# Side-chain replacements in an antibody Fv against acyl carrier protein

The target is acyl carrier protein from unclassified Elusimicrobiota.

Target sequence: MTREEIVEEVNKILAEQFELDPAGLKEPGTKLQEELGLDSLDAVDIVVTMEKKFGCRIQEAEAREIRTLNQLYDCINKLKNP

Starting Fv, numbered sequentially along each chain: VH: DVKLVESGGGLVKPGGSLKLSCAASGFTFSKYAFSWVRQTPEKRLEWVAIITRGQGTQYYSDSVKGRFTISRDNAKNTLYLQMSSLKSEDTAMYYCTRVGSTVGSQPYLDYWGQGTSVTVSS VL: DIQMTQSPASLSASVGETVTITCRASGNINNDLAWYQQKQGKSPQLLVYNADNLFDGVPSRFSGSGSGTQYSLKINSLQPEDFGSYYCQHQDLTRITFGGGTKLEIK

Modelled complex:
Amino acid sequence: MTREEIVEEVNKILAEQFELDPAGLKEPGTKLQEELGLDSLDAVDIVVTMEKKFGCRIQEAEAREIRTLNQLYDCINKLKNP
Amino acid sequence: DVKLVESGGGLVKPGGSLKLSCAASGFTFSKYAFSWVRQTPEKRLEWVAIITRGQGTQYYSDSVKGRFTISRDNAKNTLYLQMSSLKSEDTAMYYCTRVGSTVGSQPYLDYWGQGTSVTVSS
Amino acid sequence: DIQMTQSPASLSASVGETVTITCRASGNINNDLAWYQQKQGKSPQLLVYNADNLFDGVPSRFSGSGSGTQYSLKINSLQPEDFGSYYCQHQDLTRITFGGGTKLEIK
Repeated sequence: MTREEIVEEVNKILAEQFELDPAGLKEPGTKLQEELGLDSLDAVDIVVTMEKKFGCRIQEAEAREIRTLNQLYDCINKLKNP
Repeated sequence: DVKLVESGGGLVKPGGSLKLSCAASGFTFSKYAFSWVRQTPEKRLEWVAIITRGQGTQYYSDSVKGRFTISRDNAKNTLYLQMSSLKSEDTAMYYCTRVGSTVGSQPYLDYWGQGTSVTVSS
Repeated sequence: DIQMTQSPASLSASVGETVTITCRASGNINNDLAWYQQKQGKSPQLLVYNADNLFDGVPSRFSGSGSGTQYSLKINSLQPEDFGSYYCQHQDLTRITFGGGTKLEIK
């Protein structure tokens, strides 16, 4: 998958799962907790959903480092395009 | 005002089943995660299960995994706990709890219901 | 998994005294600790979250402190309504752990 395809799919999932405005997902530097209001439980849901959608496994240590949209895309991109 | 009211507790024999309900009011139900916590006769608090916000993903303590199912009905503002294969160690007061959070921290249980009593006895 | 060890298990005190209840975690919990009060015959109620933040409506005679693995709840100038049981709690994502509780009794 291209990174652009990953971004599009991830943003679709986030908007649908958490009822977020897609306009708020435009900036890759957007912070998941501080700007989107997604707490640590939402972060767990995000990881589980992404693992299922992309057929990958995100180690807990890697997941704990994810704070922004761009870091989430990077994590999935690394696992999908090693 | 935030209000959580549990119901459905009672006396059941080992191996039996019971479904608990928690009716919520005073806030937007679908925007919160919820947990069941039980208090044993020895007064220990034990986490049972958590369901995340929205349609929710379910997570369970090891002691109940495979036997209990947490669920939510957002249209009815109601949380459920379906208990099966009940054991004597499941005897407890069962509390419905709302999961609160602040930016940059882990969640906590900000509101608790009054509880509903479950007794598993021969 | 993180274990929470709460002490003392039981404490007797008089009205007007100051008491401290402690909670020790088996590993660093980064201030992700809450305190709950359970009065006789009632459900638990949140007192303190994030180690040192008082929940709304909680009297200022309650305070939480600590860091790393060591946390405390302090109750200044005990009032009759403060007697009951106190529990610490840690949550890491979906994992929720309680301390064993401290029963605070009138002397």

All structures and effects on binding described here are computed rather than measured.

## The second heavy-chain loop and the third light-chain loop

The first variant changes heavy-chain glycine 54 to valine and glycine 56 to asparagine, and is expected to be a stronger binder than the starting Fv. Neither glycine has a lasting contact with the target. Heavy-chain Val54 rests against target Phe18 and Asp45 and makes a backbone hydrogen bond to the latter, which heavy-chain Asn56 only grazes. Heavy-chain Arg53 and Gln55 also gain backbone bonds to that aspartate, while heavy-chain Thr57 loses its bond to it. Added nonpolar contact and backbone bonding probably explain the gain, although neither replacement is tested alone. This variant becomes the working design.

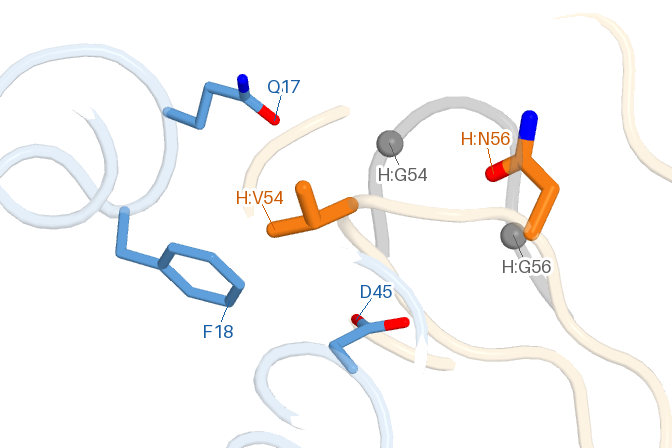
Heavy-chain glycine 54 to valine and glycine 56 to asparagine near target Gln17, Phe18 and Asp45, with old residues overlaid in gray, new ones in orange and the target in blue. Throughout, dashed lines are the polar contacts of just the one model drawn; only those that persist from model to model count as bonds in the text.

Changing heavy-chain arginine 53 to tyrosine together with light-chain leucine 93 to asparagine is predicted to diminish binding. The arginine forms a salt bridge with target Asp42 and a backbone bond to target Asp45, whereas the tyrosine merely brushes both. Light-chain Asn93 keeps the leucine's contact with target Ser40 but not with target Arg64, which also loses its salt bridge to light-chain Asp92. Either site could be responsible, and neither replacement is kept.

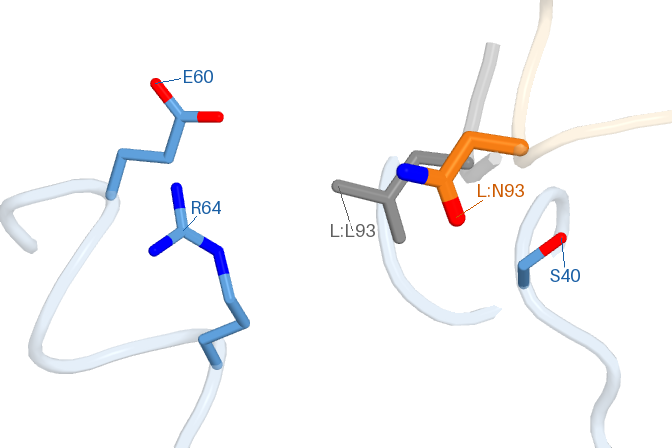
Light-chain leucine 93 to asparagine, with target Ser40, Glu60 and Arg64.

## The third heavy-chain loop near target Gly37

Heavy-chain valine 103 to proline is predicted to boost binding. Both residues lie against target Gly37. Elsewhere, heavy-chain Gln55 gains a hydrogen bond to target Gln17, and heavy-chain Ser105 loses a backbone bond to target Gln33. These contacts do not clearly explain the gain, though proline may help by restricting the loop's backbone. It enters the working design.

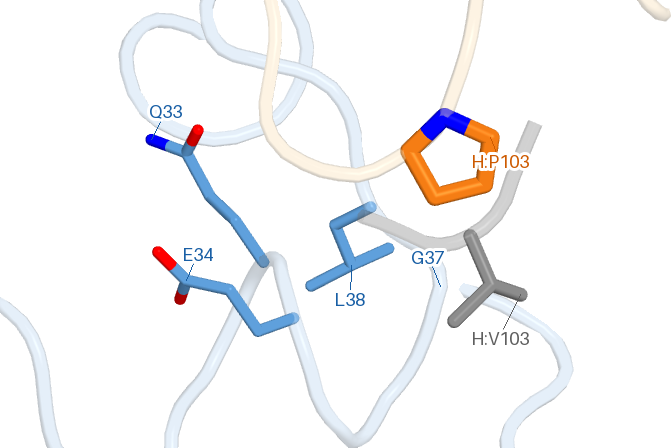
Heavy-chain valine 103 to proline, beside target Gln33, Glu34, Gly37 and Leu38.

A variant that changes heavy-chain asparagine 56 to aspartate and returns heavy-chain proline 103 to valine is predicted to bind much more weakly. Neither new residue holds a steady contact, and heavy-chain Thr52 and Arg53 lose their respective interactions with target Leu41 and Asp45. Besides undoing a favorable replacement, the variant puts a negative charge near target Asp45, where repulsion may unsettle the loop. The working design stands.

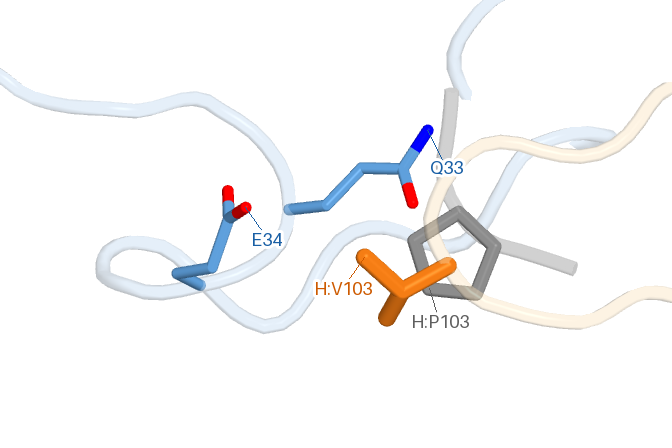
Heavy-chain proline 103 to valine, overlaid near target Gln33 and Glu34.

## Target Asp39 and Asp42

On its own, heavy-chain arginine 53 to tyrosine is expected to hurt. The salt bridge with target Asp42 becomes a hydrogen bond, and the backbone bond to target Asp45 disappears. A new salt bridge between heavy-chain Lys31 and target Glu19 does not make up the difference. This acidic patch appears to prefer a positive partner, so the arginine stays.

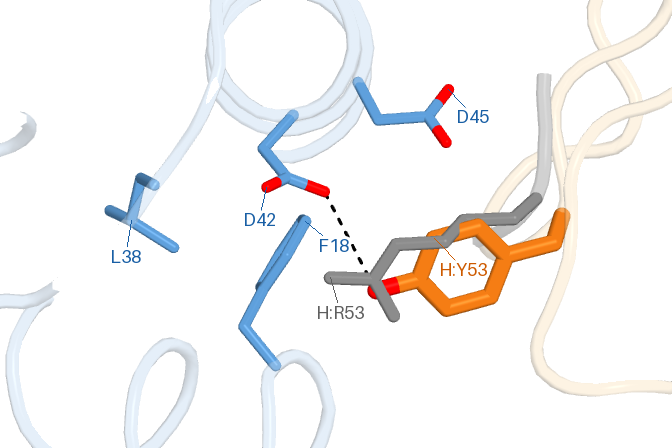
Heavy-chain arginine 53 to tyrosine, among target Phe18, Leu38, Asp42 and Asp45.

Heavy-chain serine 101 to arginine is predicted to be harmless, with no clear benefit. The serine sits against target Asp39 and hydrogen-bonds to it, while the longer arginine instead forms a salt bridge with target Asp42. One polar interaction seems to pay for the other, and the serine is retained.

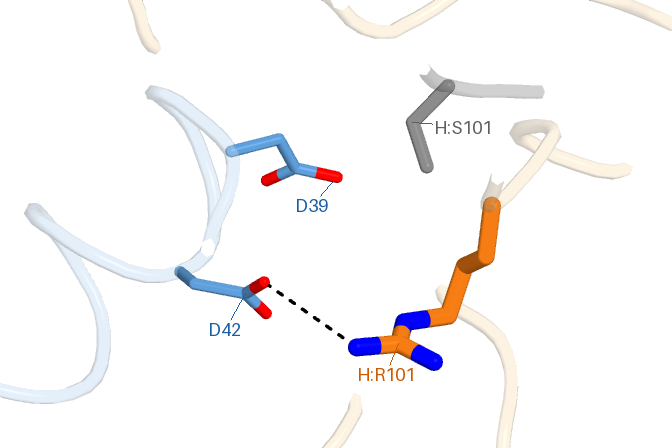
Heavy-chain serine 101 to arginine, with target Asp39 and Asp42.

## The helical face from target Ser40 to Lys52

Changing heavy-chain glutamine 55 to serine and light-chain leucine 93 to serine is expected to help. The glutamine spreads side-chain hydrogen bonds across target Gln17, Thr49 and Lys52. Heavy-chain Ser55 instead bonds to target Asp45 through both hydroxyl and backbone, makes a backbone bond to target Lys52 and still touches target Val48. Light-chain Ser93 gives up contact with target Val44 and Arg64 but adds a backbone bond to target Ser40. Small polar residues may fit this helical surface more closely, though their separate contributions are unknown. Both are carried forward.

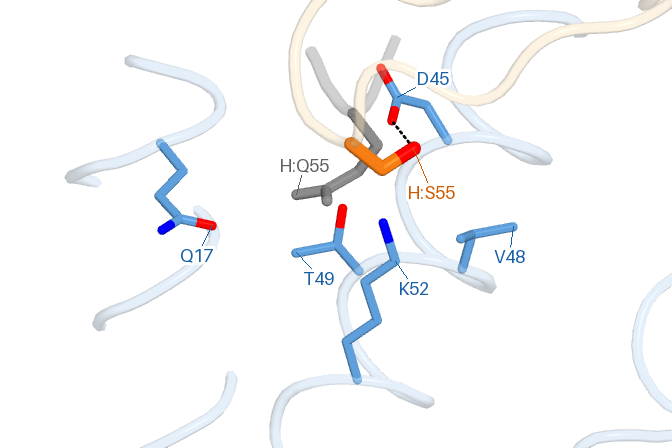
Heavy-chain glutamine 55 to serine, facing target Gln17, Asp45, Val48, Thr49 and Lys52.

The pairing of heavy-chain threonine 52 to histidine with heavy-chain serine 105 to tyrosine is predicted to be very harmful. The histidine preserves the threonine's contacts with target Leu41 and Asp45 and reaches target Val44, while the tyrosine, like the serine, only skims target Asp39. However, heavy-chain Arg53 and Ser55 lose their backbone bonds to target Asp45. The imidazole ring may crowd its neighbors, but a cost from the tyrosine cannot be excluded. Both are discarded.

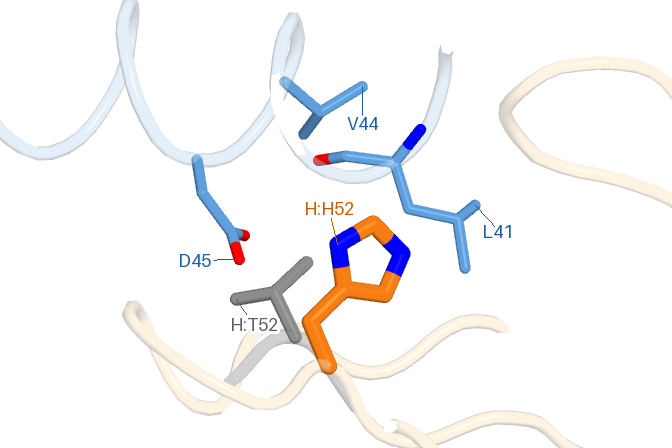
Heavy-chain threonine 52 to histidine, against target Leu41, Val44 and Asp45.

With heavy-chain serine 55 changed to tyrosine and threonine 57 to isoleucine, the Fv is expected to be a far weaker binder. The tyrosine keeps the backbone bond to target Asp45 and leans on target Thr49, but lacks the serine's side-chain bond to that aspartate and its backbone bond to target Lys52. The isoleucine meets target Val44 and Val48, where the threonine hardly made contact. The added nonpolar contact apparently cannot offset the lost bonds, and the pair is dropped.

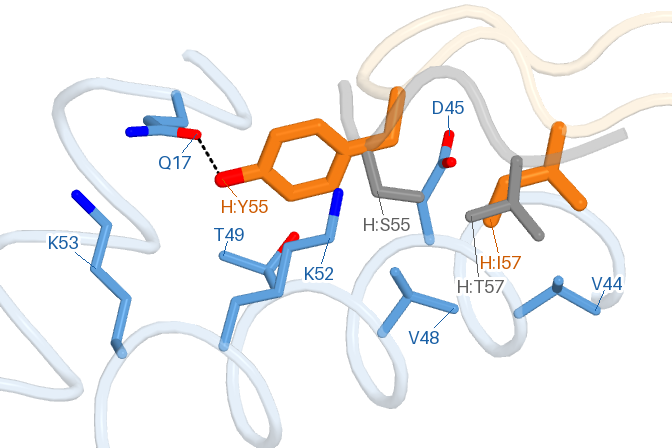
Heavy-chain serine 55 to tyrosine and threonine 57 to isoleucine, along target Val44, Asp45, Val48, Thr49 and Lys52.

## The heavy-chain loops around target Asp39 and Asp45

Heavy-chain serine 55 to glycine, combined with heavy-chain serine 101 to tyrosine, is predicted to diminish binding sharply. The glycine keeps none of the serine's contacts, and heavy-chain Arg53 loses its backbone bond to target Asp45. The tyrosine lies over target Gly37 and Asp39, bonding to the backbone of the former instead of to the latter. A looser hold on target Asp45 is a plausible cause, although the two effects cannot be separated. Both serines remain.

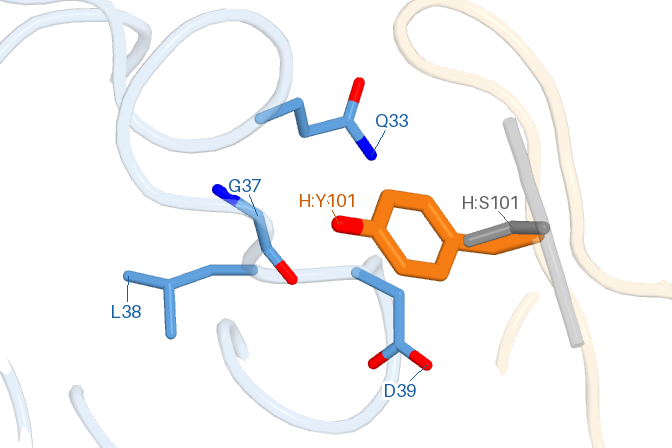
Heavy-chain serine 101 to tyrosine, overlaid beside target Gln33, Gly37, Leu38 and Asp39.

The replacement of heavy-chain serine 101 to threonine is predicted to be harmful. The hydrogen bond to target Asp39 survives, but the close packing against it does not. Branching next to the backbone may hinder the fit, and unlike arginine, threonine brings no compensating interaction. It is not adopted.

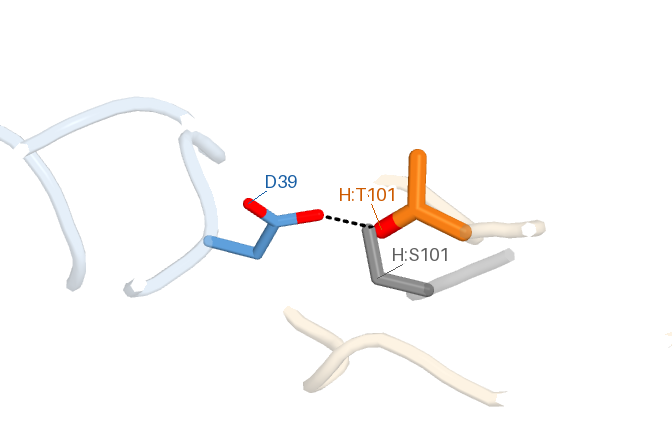
Heavy-chain serine 101 to threonine, next to target Asp39.

A variant with heavy-chain glycine 104 to alanine and serine 105 to asparagine is predicted to bind far more weakly. The alanine, like the glycine, scarcely reaches target Gln33, and the asparagine gains a backbone bond to target Ser40. The Fv shifts on the target, however, forming some new polar contacts while heavy-chain Arg53 and Val54 lose their backbone bonds to target Asp45. An altered shape in the third loop may thus disturb the second. Neither replacement is retained.

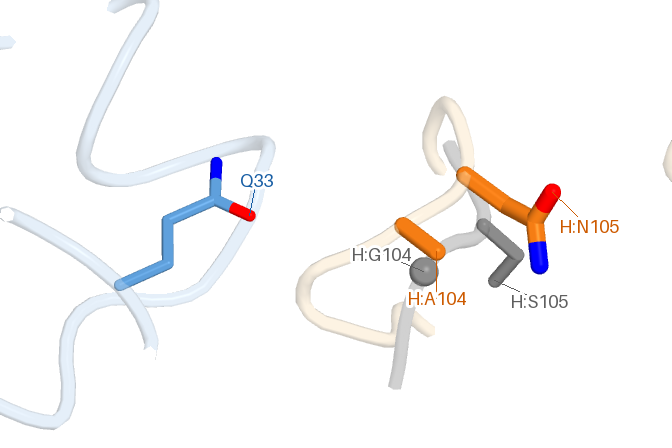
Heavy-chain glycine 104 to alanine and serine 105 to asparagine, overlaid near target Gln33.

Changing heavy-chain serine 101 to histidine and proline 107 to tyrosine is expected to leave binding about the same. The histidine maintains the serine's interactions with target Asp39 and adds a bond to the backbone of target Gly37. The tyrosine touches target Asp39, as the proline does, and also target Leu41. There seems to be room for both rings, but the extra contacts bring no evident advantage, and the working design is unchanged.

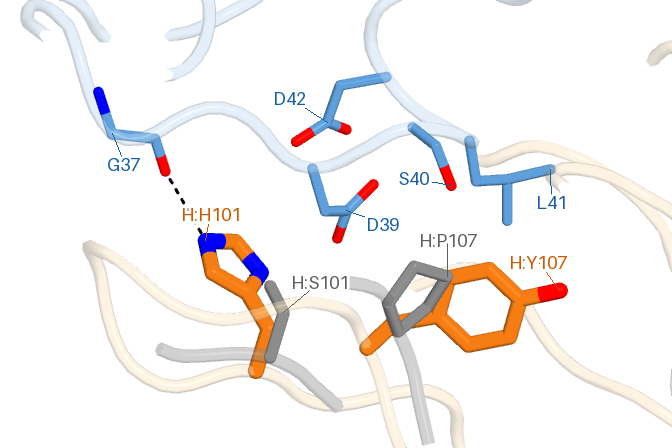
Heavy-chain serine 101 to histidine and proline 107 to tyrosine, around target Gly37, Asp39 and Leu41.

## Target Leu41 and Asp45

Heavy-chain threonine 52 to asparagine, together with light-chain serine 93 to glutamine, is expected to hurt greatly. The threonine's packing against target Leu41 and Asp45, and its bond to the latter, give way to glancing contacts. The glutamine loses the serine's hold on target Ser40. The pose moves, and heavy-chain Val54 leaves target Gln17 and Phe18. Either original residue, or both, may help position the Fv, and both stay.

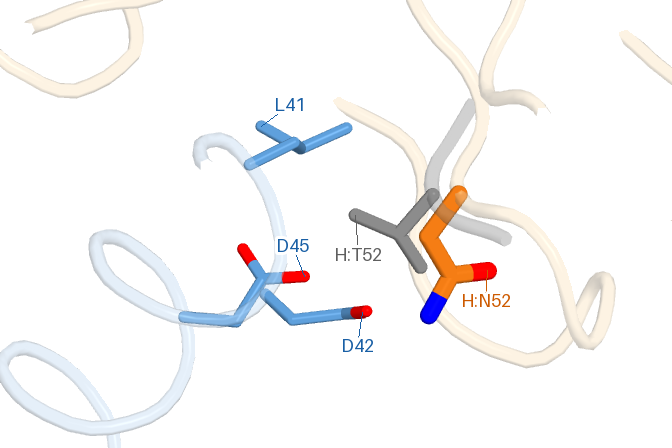
Heavy-chain threonine 52 to asparagine, overlaid with target Leu41, Asp42 and Asp45.

Heavy-chain threonine 52 to serine alone is predicted to diminish binding severely. The serine still hydrogen-bonds to target Asp45 but, lacking a methyl group, no longer rests on target Leu41. Heavy-chain Arg53 loses its backbone bond to target Asp45, and heavy-chain Val54 parts from target Gln17 and Phe18. New hydrogen bonds from heavy-chain Asn56 and Thr57 do not compensate. The methyl group probably helps seat the whole loop, and the threonine is kept.

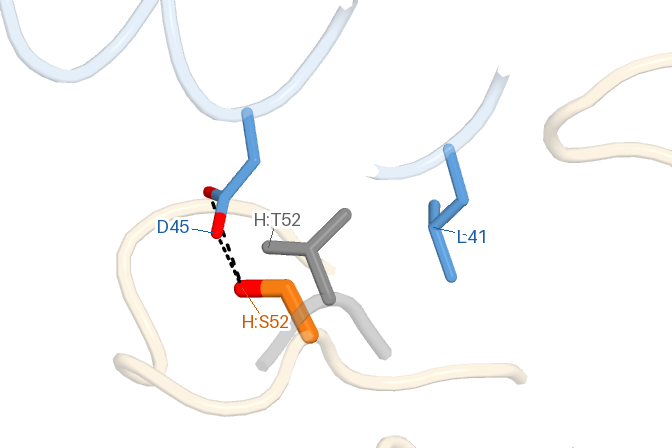
Heavy-chain threonine 52 to serine, beside target Leu41 and Asp45.

## The interface as a whole

The best design carries heavy-chain Val54, Ser55, Asn56 and Pro103 with light-chain Ser93. It is predicted to bind far more tightly than the starting Fv, and its interface is modelled with confidence.

Final sequence: VH: DVKLVESGGGLVKPGGSLKLSCAASGFTFSKYAFSWVRQTPEKRLEWVAIITRVSNTQYYSDSVKGRFTISRDNAKNTLYLQMSSLKSEDTAMYYCTRVGSTPGSQPYLDYWGQGTSVTVSS VL: DIQMTQSPASLSASVGETVTITCRASGNINNDLAWYQQKQGKSPQLLVYNADNLFDGVPSRFSGSGSGTQYSLKINSLQPEDFGSYYCQHQDSTRITFGGGTKLEIK

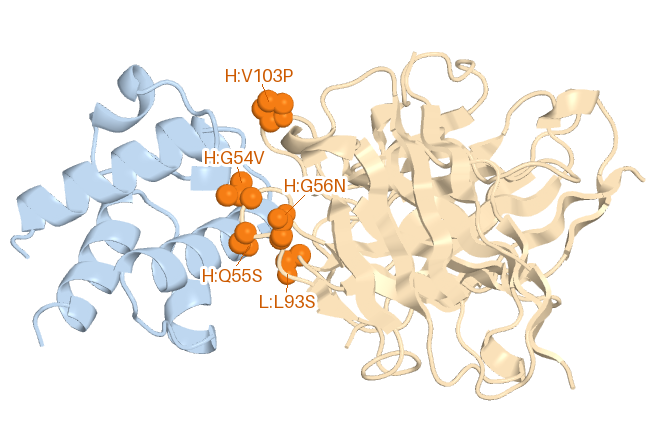
The final complex, with the target in pale blue, the Fv in pale orange and side chains that differ from the start as orange spheres.

The predictions favor a second heavy-chain loop that surrounds target Asp45 with hydrogen bonds. Heavy-chain Thr52 offers a hydroxyl to that aspartate and a methyl group to target Leu41, and heavy-chain Arg53 supplies a positive charge for target Asp42. Every variant that loses this arginine's backbone bond to target Asp45 is predicted to bind more weakly. Paired replacements further support a compact nonpolar residue at heavy-chain position 54, against target Gln17 and Phe18, and small polar residues at heavy-chain position 55 and light-chain position 93, facing target Asp45 and Ser40 respectively.

In the third heavy-chain loop, the predictions prefer proline to valine at position 103. At position 101 they accept serine, arginine or, alongside heavy-chain Tyr107, histidine as partners for the target's aspartates, but disfavor threonine. They also argue against exchanging heavy-chain Thr52 or putting tyrosine in place of heavy-chain Arg53. With less certainty, because these replacements come only in pairs, they discourage glycine or tyrosine at heavy-chain position 55, an acid at heavy-chain position 56 and larger residues at heavy-chain positions 104 and 105.